# Designing a minibinder against a Levilactobacillus metallopeptidase domain protein

The target is a peptidase metallopeptidase domain-containing protein from Levilactobacillus.

Target sequence: MTTHRLKDLIRITSCFLALTLCLWGLPTAASAAPVIRTPHWGSWQTRTITYHYPGKSTYYRSIWRQAATQWNRTGAIRLKRVQRARHADVVVKTANVGMTYSGRTHYRYRPQKNGHVIVAAKATLNHKVLSTYRYTKQQRINVAAHEIGHAIGLGHSKCPKSVMHATNRHARVNRQDRLALKRAYKSQGS

Starting binder: DYYDIDYDPPPGFTREVARNFARYLRRNRPDLLPPGGDPGREDIRRFFRRMFSAEDRDDPPPPRFRSPEELRRFEEFERELDRVFEAFLRARRQ

All structures here are computed, and every effect on binding is a prediction rather than a measurement.

## Round 1

Mutating the binder's proline 11 to leucine and phenylalanine 85 to glutamate greatly weakens predicted binding. In the starting design, loop residue Pro11 rests against target Tyr133 and Tyr135, while Phe85, in helix 3, covers target Met99 and Thr100. Putting a charge on that largely nonpolar patch could be costly, but the variant has no reliable pose to check. The starting design remains the baseline.

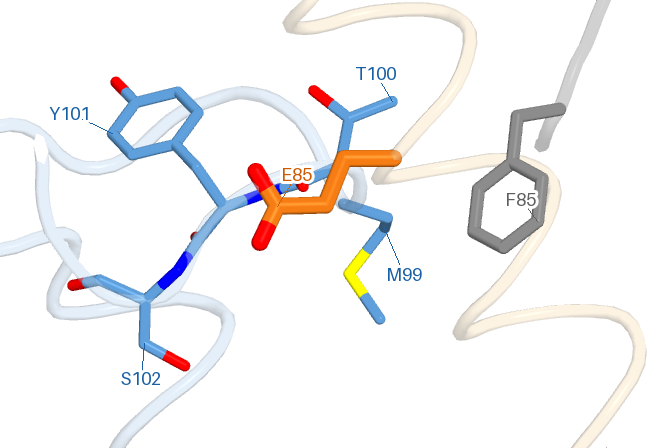
Phenylalanine 85 to glutamate near target Met99 and Thr100, with the variant laid onto the earlier pose, the old side chain gray, the new one orange and target residues blue. Dashes in these pictures mark polar contacts in a single prediction; some don't hold up in repeat predictions, and the text doesn't count them.

## Round 2

With aspartate 4 to alanine and aspartate 58 to asparagine, predicted binding is much stronger. Position 4, in the binder's strand, keeps its backbone hydrogen bond and packing with target Tyr107, so neither needs the carboxylate. Loop residue 58 now grazes target Lys158. The pose shifts, and binder Glu75 loses its hydrogen bond to target His106. These contacts do not explain the gain. Both mutations enter the baseline.

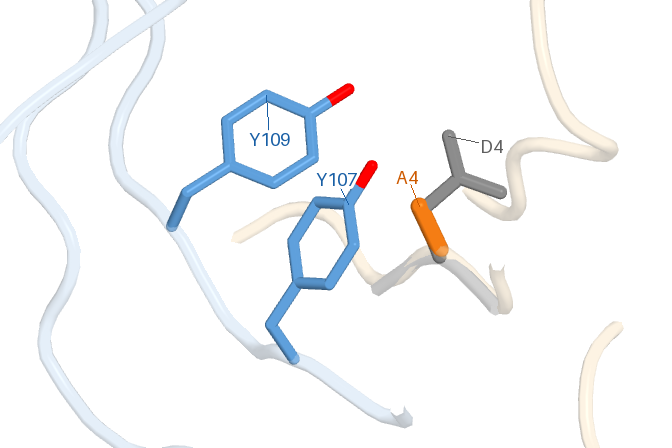
Aspartate 4 to alanine beside target Tyr107 and Tyr109.

## Round 3

Changing aspartate 1 to glutamate and phenylalanine 85 to tyrosine is predicted to improve binding. The longer N-terminal acid keeps the salt bridges to target Arg108 and Arg110, and its packing moves from the former to the latter. Tyr85 still covers target Met99 and Thr100. Both mutations preserve the existing chemistry, and either might refine the fit. Both are carried forward.

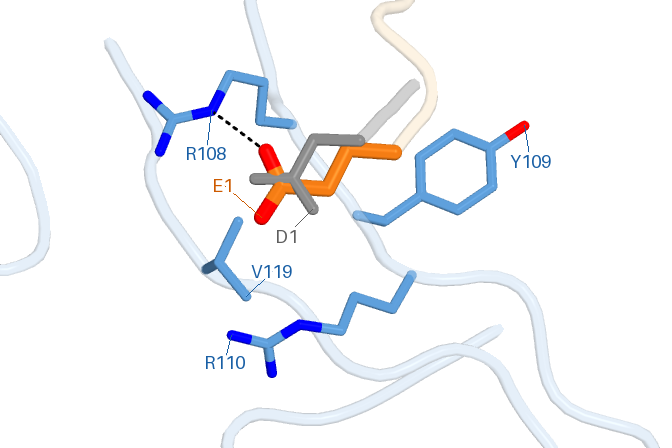
Aspartate 1 to glutamate near target Arg108 and Arg110.

## Round 4

Predicted binding is reduced by glutamate 1 to aspartate together with aspartate 6 to tyrosine. Asp1 retains both salt bridges. In the strand, Tyr6 keeps the backbone bond to target Thr105 and adds packing against target Trp41 and His156, but loses the hydrogen bond to target His150. That polar interaction may matter more than added surface, although the reversal at position 1 could contribute. The baseline stands.

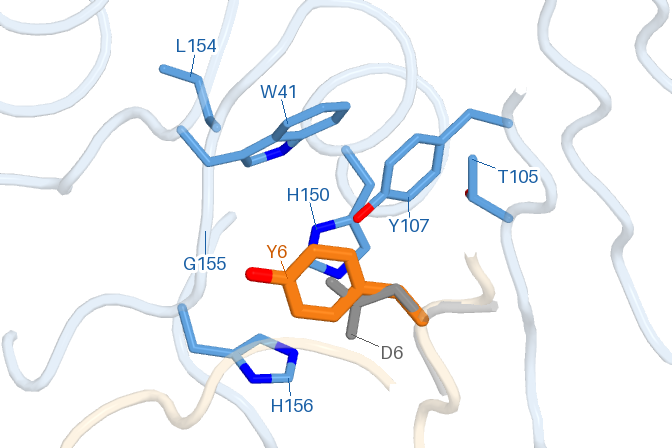
Aspartate 6 to tyrosine among target Trp41, Tyr107, His150 and His156.

## Round 5

Arginine 15 to glutamine, in helix 1, and arginine 49 to isoleucine, in helix 2, are predicted to impair binding severely. Neither position contacts the target consistently, before or after. Binder Pro11 loses a contact with target Val129, while binder Asp8 gains a backbone hydrogen bond to target Ser102. The effect is presumably indirect, and both arginines stay.

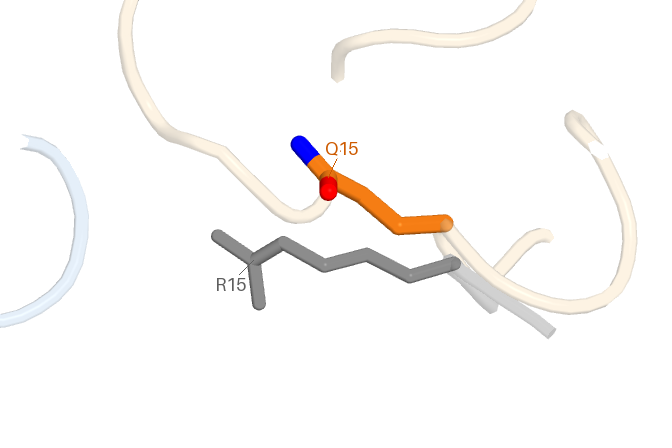
Arginine 15 to glutamine, with the old binder laid onto the new pose and no target residue close enough to draw.

## Round 6

Predicted binding is weaker with tyrosine 2 to histidine and glutamate 42 to asparagine. Like tyrosine, His2 pairs with the backbone of target Tyr109 and lies against that residue and Pro111. Position 42, in helix 2, makes no lasting target contact. A smaller, more polar ring may cover this surface less well, but the contacts show no clear cause. Neither mutation is kept.

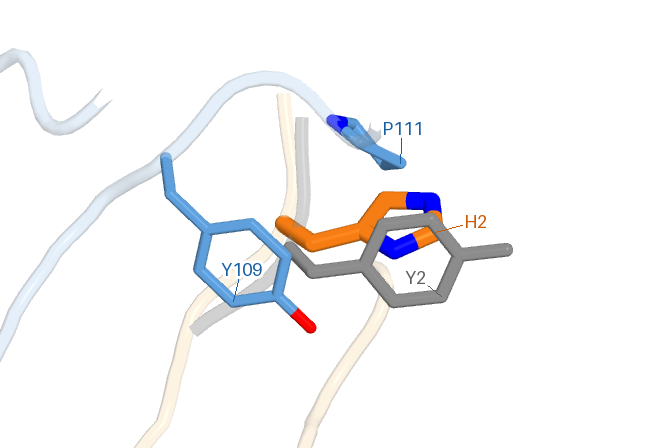
Tyrosine 2 to histidine against target Tyr109 and Pro111.

## Round 7

Mutating tyrosine 7 to lysine and alanine 54 to leucine sharply reduces predicted binding. Strand residue Tyr7 lies against target Tyr101 and Arg104. Lysine keeps both contacts and adds a hydrogen bond to target Thr100, but replaces a ring with a positive charge beside an arginine, a plausible penalty. In helix 2, Leu54 loses alanine's light contact with target Ala166. The baseline is unchanged.

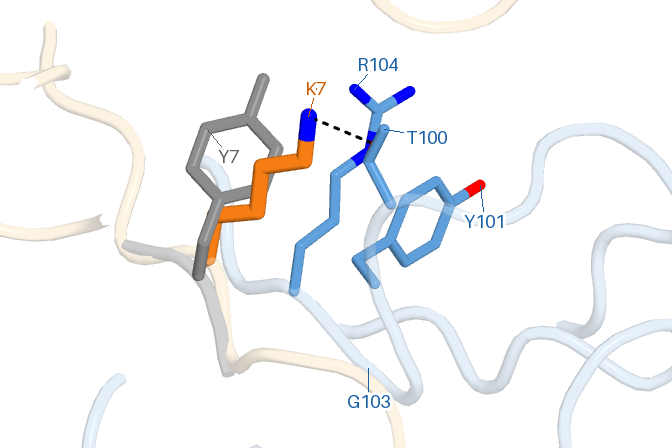
Tyrosine 7 to lysine near target Thr100, Tyr101 and Arg104.

## Round 8

The combination of proline 34 to phenylalanine and glutamate 86 to tryptophan is predicted to impair binding. Loop position 34 has no regular target contact in either form. In helix 3, Trp86 still touches target Met99 but cannot reproduce glutamate's salt bridge to target Lys128, which may account for the decline. The pair is discarded.

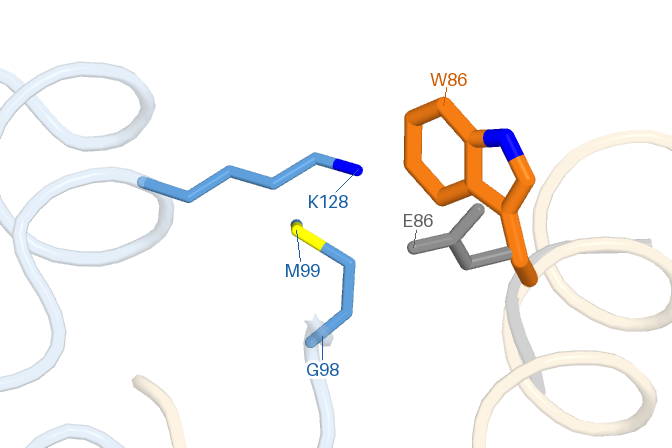
Glutamate 86 to tryptophan near target Met99 and Lys128.

## Round 9

Proline 35 to aspartate and glycine 37 to leucine weaken predicted binding. Neither loop position engages the target steadily, and the only new contact joins binder Leu71 to target His106. Proline and glycine often set a loop's shape, so the cost may lie within the binder. Both original residues are retained.

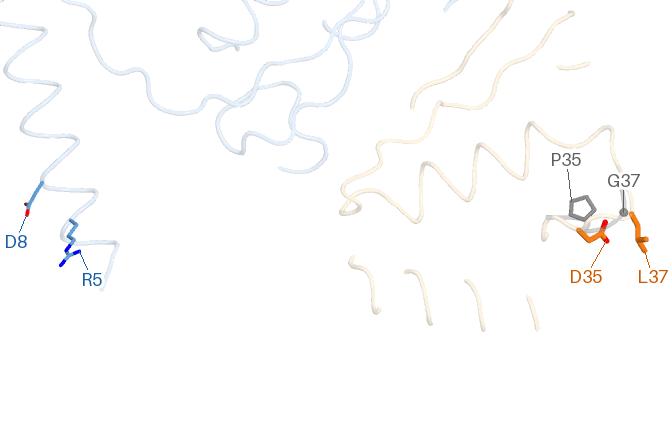
Proline 35 to aspartate and glycine 37 to leucine, shown with target Arg5 and Asp8.

## Round 10

With arginine 19 to phenylalanine and arginine 45 to glutamate, predicted binding is far weaker. These positions, in helices 1 and 2, form no persistent target contacts, yet the pose shifts. Some new contacts appear, while binder Asp56 and Asp59 lose hydrogen bonds to target Lys158 and His156, respectively. Altered charge or helix packing might be responsible. The baseline holds.

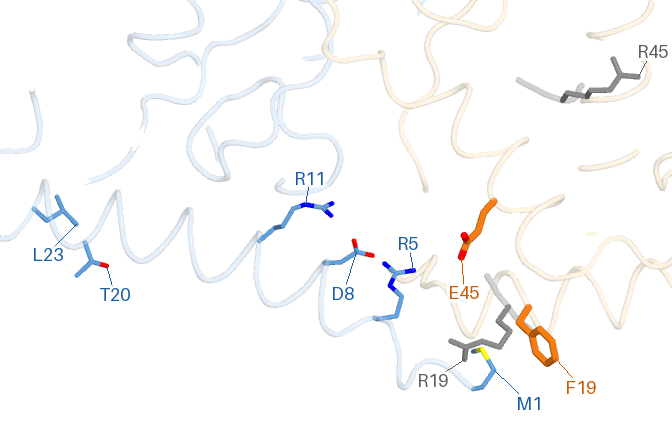
Arginine 19 to phenylalanine and arginine 45 to glutamate, shown with target Arg5, Asp8, Arg11 and Leu23.

## Round 11

Changing glutamate 1 to serine and phenylalanine 52 to histidine reduces predicted binding. Ser1 touches target Arg108, but the salt bridges to that residue and Arg110 are gone. Position 52, in helix 2, has no stable target contact either way. The missing negative charge is the most direct explanation, though not an isolated one. Neither change is adopted.

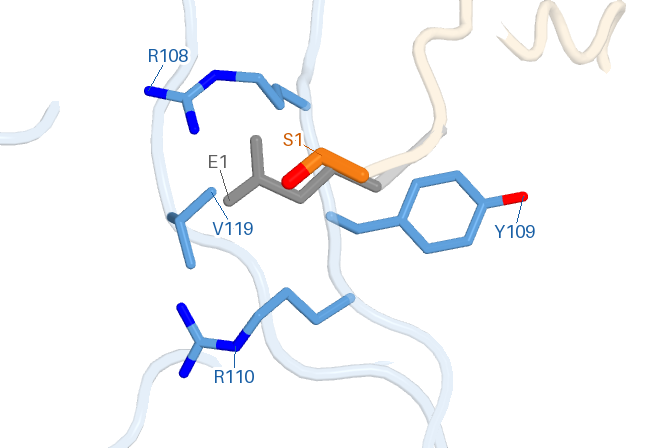
Glutamate 1 to serine near target Arg108 and Arg110.

## Round 12

Predicted binding is greatly reduced by alanine 4 to phenylalanine with proline 34 to serine. Phe4 maintains the backbone bond to target Tyr107 and extends its packing to target Tyr109, while position 34 still lacks a steady partner. Binder Pro11 and Asp56 lose their contacts with target Val129 and Lys158, respectively. The ring may disturb the fit, or the loop may need its proline, whose removal also accompanies the loss in round 8. The baseline stays.

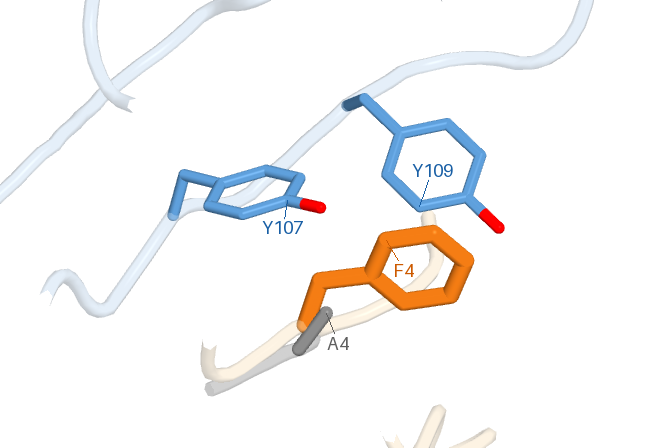
Alanine 4 to phenylalanine beside target Tyr107 and Tyr109.

## Round 13

Proline 11 to leucine, now paired with arginine 50 to tyrosine, is predicted to impair binding. Leu11 gives up target Val129 and Tyr133, instead touching target Arg169 and forming a backbone hydrogen bond to Tyr135. In helix 2, Tyr50 replaces arginine's hydrogen bond to target His156 with packing, and binder Asp59 loses that histidine too. Together with round 1, this suggests that proline's compact ring suits the tyrosine patch. Both mutations are dropped.

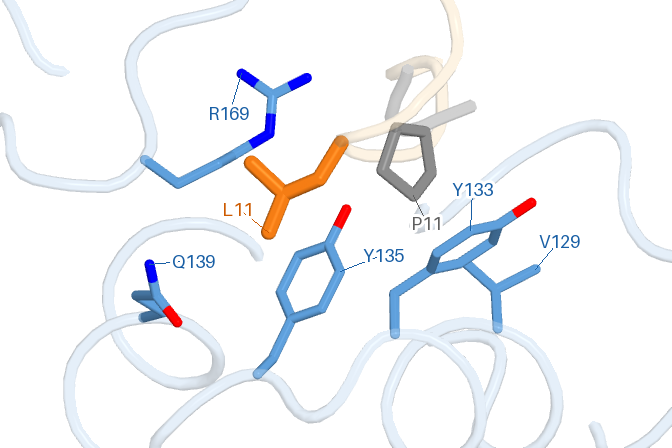
Proline 11 to leucine among target Val129, Tyr133, Tyr135 and Arg169.

## Round 14

Two conservative mutations, isoleucine 5 to leucine and glutamate 75 to aspartate, make predicted binding much weaker. Strand residue 5 still sits against target Arg104 and His106, and position 75, in helix 3, still only brushes His106. These contacts reveal little, but beta-branched isoleucine generally favors a strand more than leucine does. The baseline is retained.

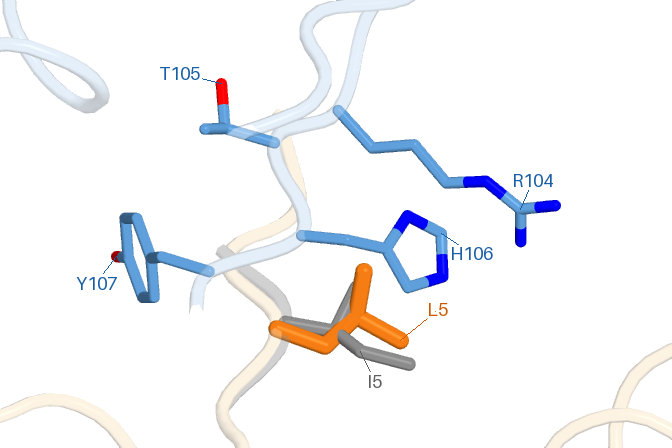
Isoleucine 5 to leucine against target Arg104 and His106.

## Round 15

Glutamate 1 to asparagine and glutamate 86 to asparagine are predicted to impair binding strongly. Asn1 touches target Arg108 but forms neither salt bridge. Asn86 loses the bridge to target Lys128 and scarcely reaches target Met99, and the pose shifts. As in rounds 8 and 11, neutral side chains appear to be poor substitutes at these positions. Both glutamates stay.

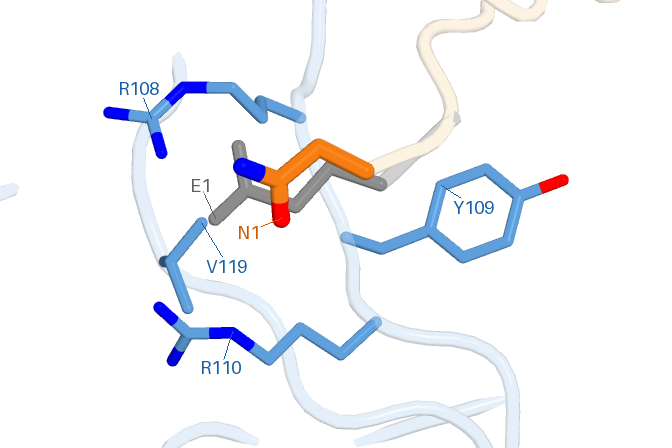
Glutamate 1 to asparagine near target Arg108 and Arg110.

## Round 16

Predicted binding is far weaker with glutamate 1 to arginine and isoleucine 5 to leucine. Arg1 trades the salt bridges for a like charge close to target Arg108, which should be repulsive. Leu5 keeps its contacts with target Arg104 and His106, but it also features in the large loss of round 14, so charge reversal cannot take sole blame. The baseline does not change.

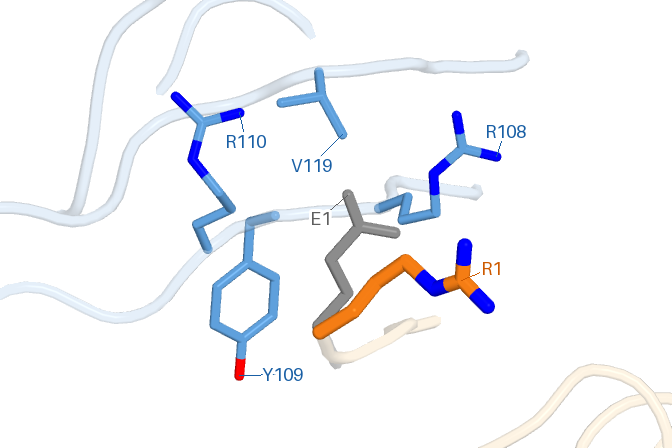
Glutamate 1 to arginine near target Arg108 and Arg110.

## Round 17

With proline 10 to alanine and leucine 81 to phenylalanine, predicted binding is improved. Unlike proline, alanine has a backbone NH to donate, and loop residue Ala10 now forms a backbone hydrogen bond with target Thr100. It also adds packing against target Tyr101 and Val129. In helix 3, Phe81 reaches target Thr100, which leucine does not steadily contact. Either gain could outweigh the few contacts lost elsewhere. Both mutations join the baseline.

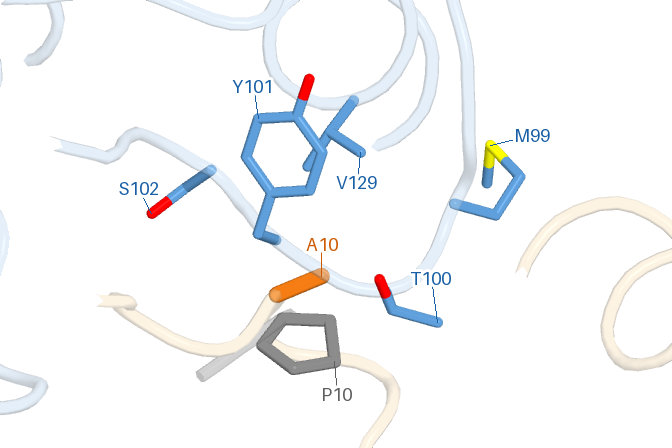
Proline 10 to alanine near target Thr100, Tyr101 and Val129.

## What the target wants from a binder

The best design combines the mutations of rounds 2, 3 and 17. Its modeled interface is confident, and its predicted binding is much stronger than that of the starting design.

Final binder: EYYAIDYDPAPGFTREVARNFARYLRRNRPDLLPPGGDPGREDIRRFFRRMFSAEDRNDPPPPRFRSPEELRRFEEFEREFDRVYEAFLRARRQ

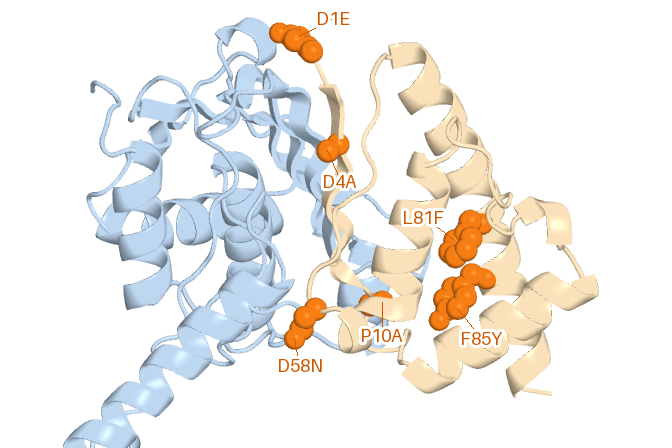
The final complex, with the target pale blue, the binder pale orange and side chains that differ from the start as orange spheres.

Because the mutations come in pairs, preferences at single positions are inferences. The predictions favor a binder strand whose residues 2, 4, 6 and 8 pair with the target backbone from Tyr109 to Ser102, extended by a bond from binder Ala10 to target Thr100. Along this stretch they favor tyrosines at 2 and 7, alanine at 4, isoleucine at 5, aspartate at 6 facing target His150, and proline at 11 against target Tyr133 and Tyr135.

They also favor acids at binder position 1, beside target Arg108 and Arg110, and at 86, beside target Lys128. Aromatic rings at 81 and 85 suit the patch around target Met99 and Thr100, while binder Arg50 and Asp59 hydrogen-bond to target His156.

The models argue against removing those acids, placing positive charges beside target arginines, or adding bulk at 4 and 6 merely to gain contacts. They also favor leaving the binder's helical arginines and the prolines and glycine at 34, 35 and 37 intact, even where these make no steady contact with the target.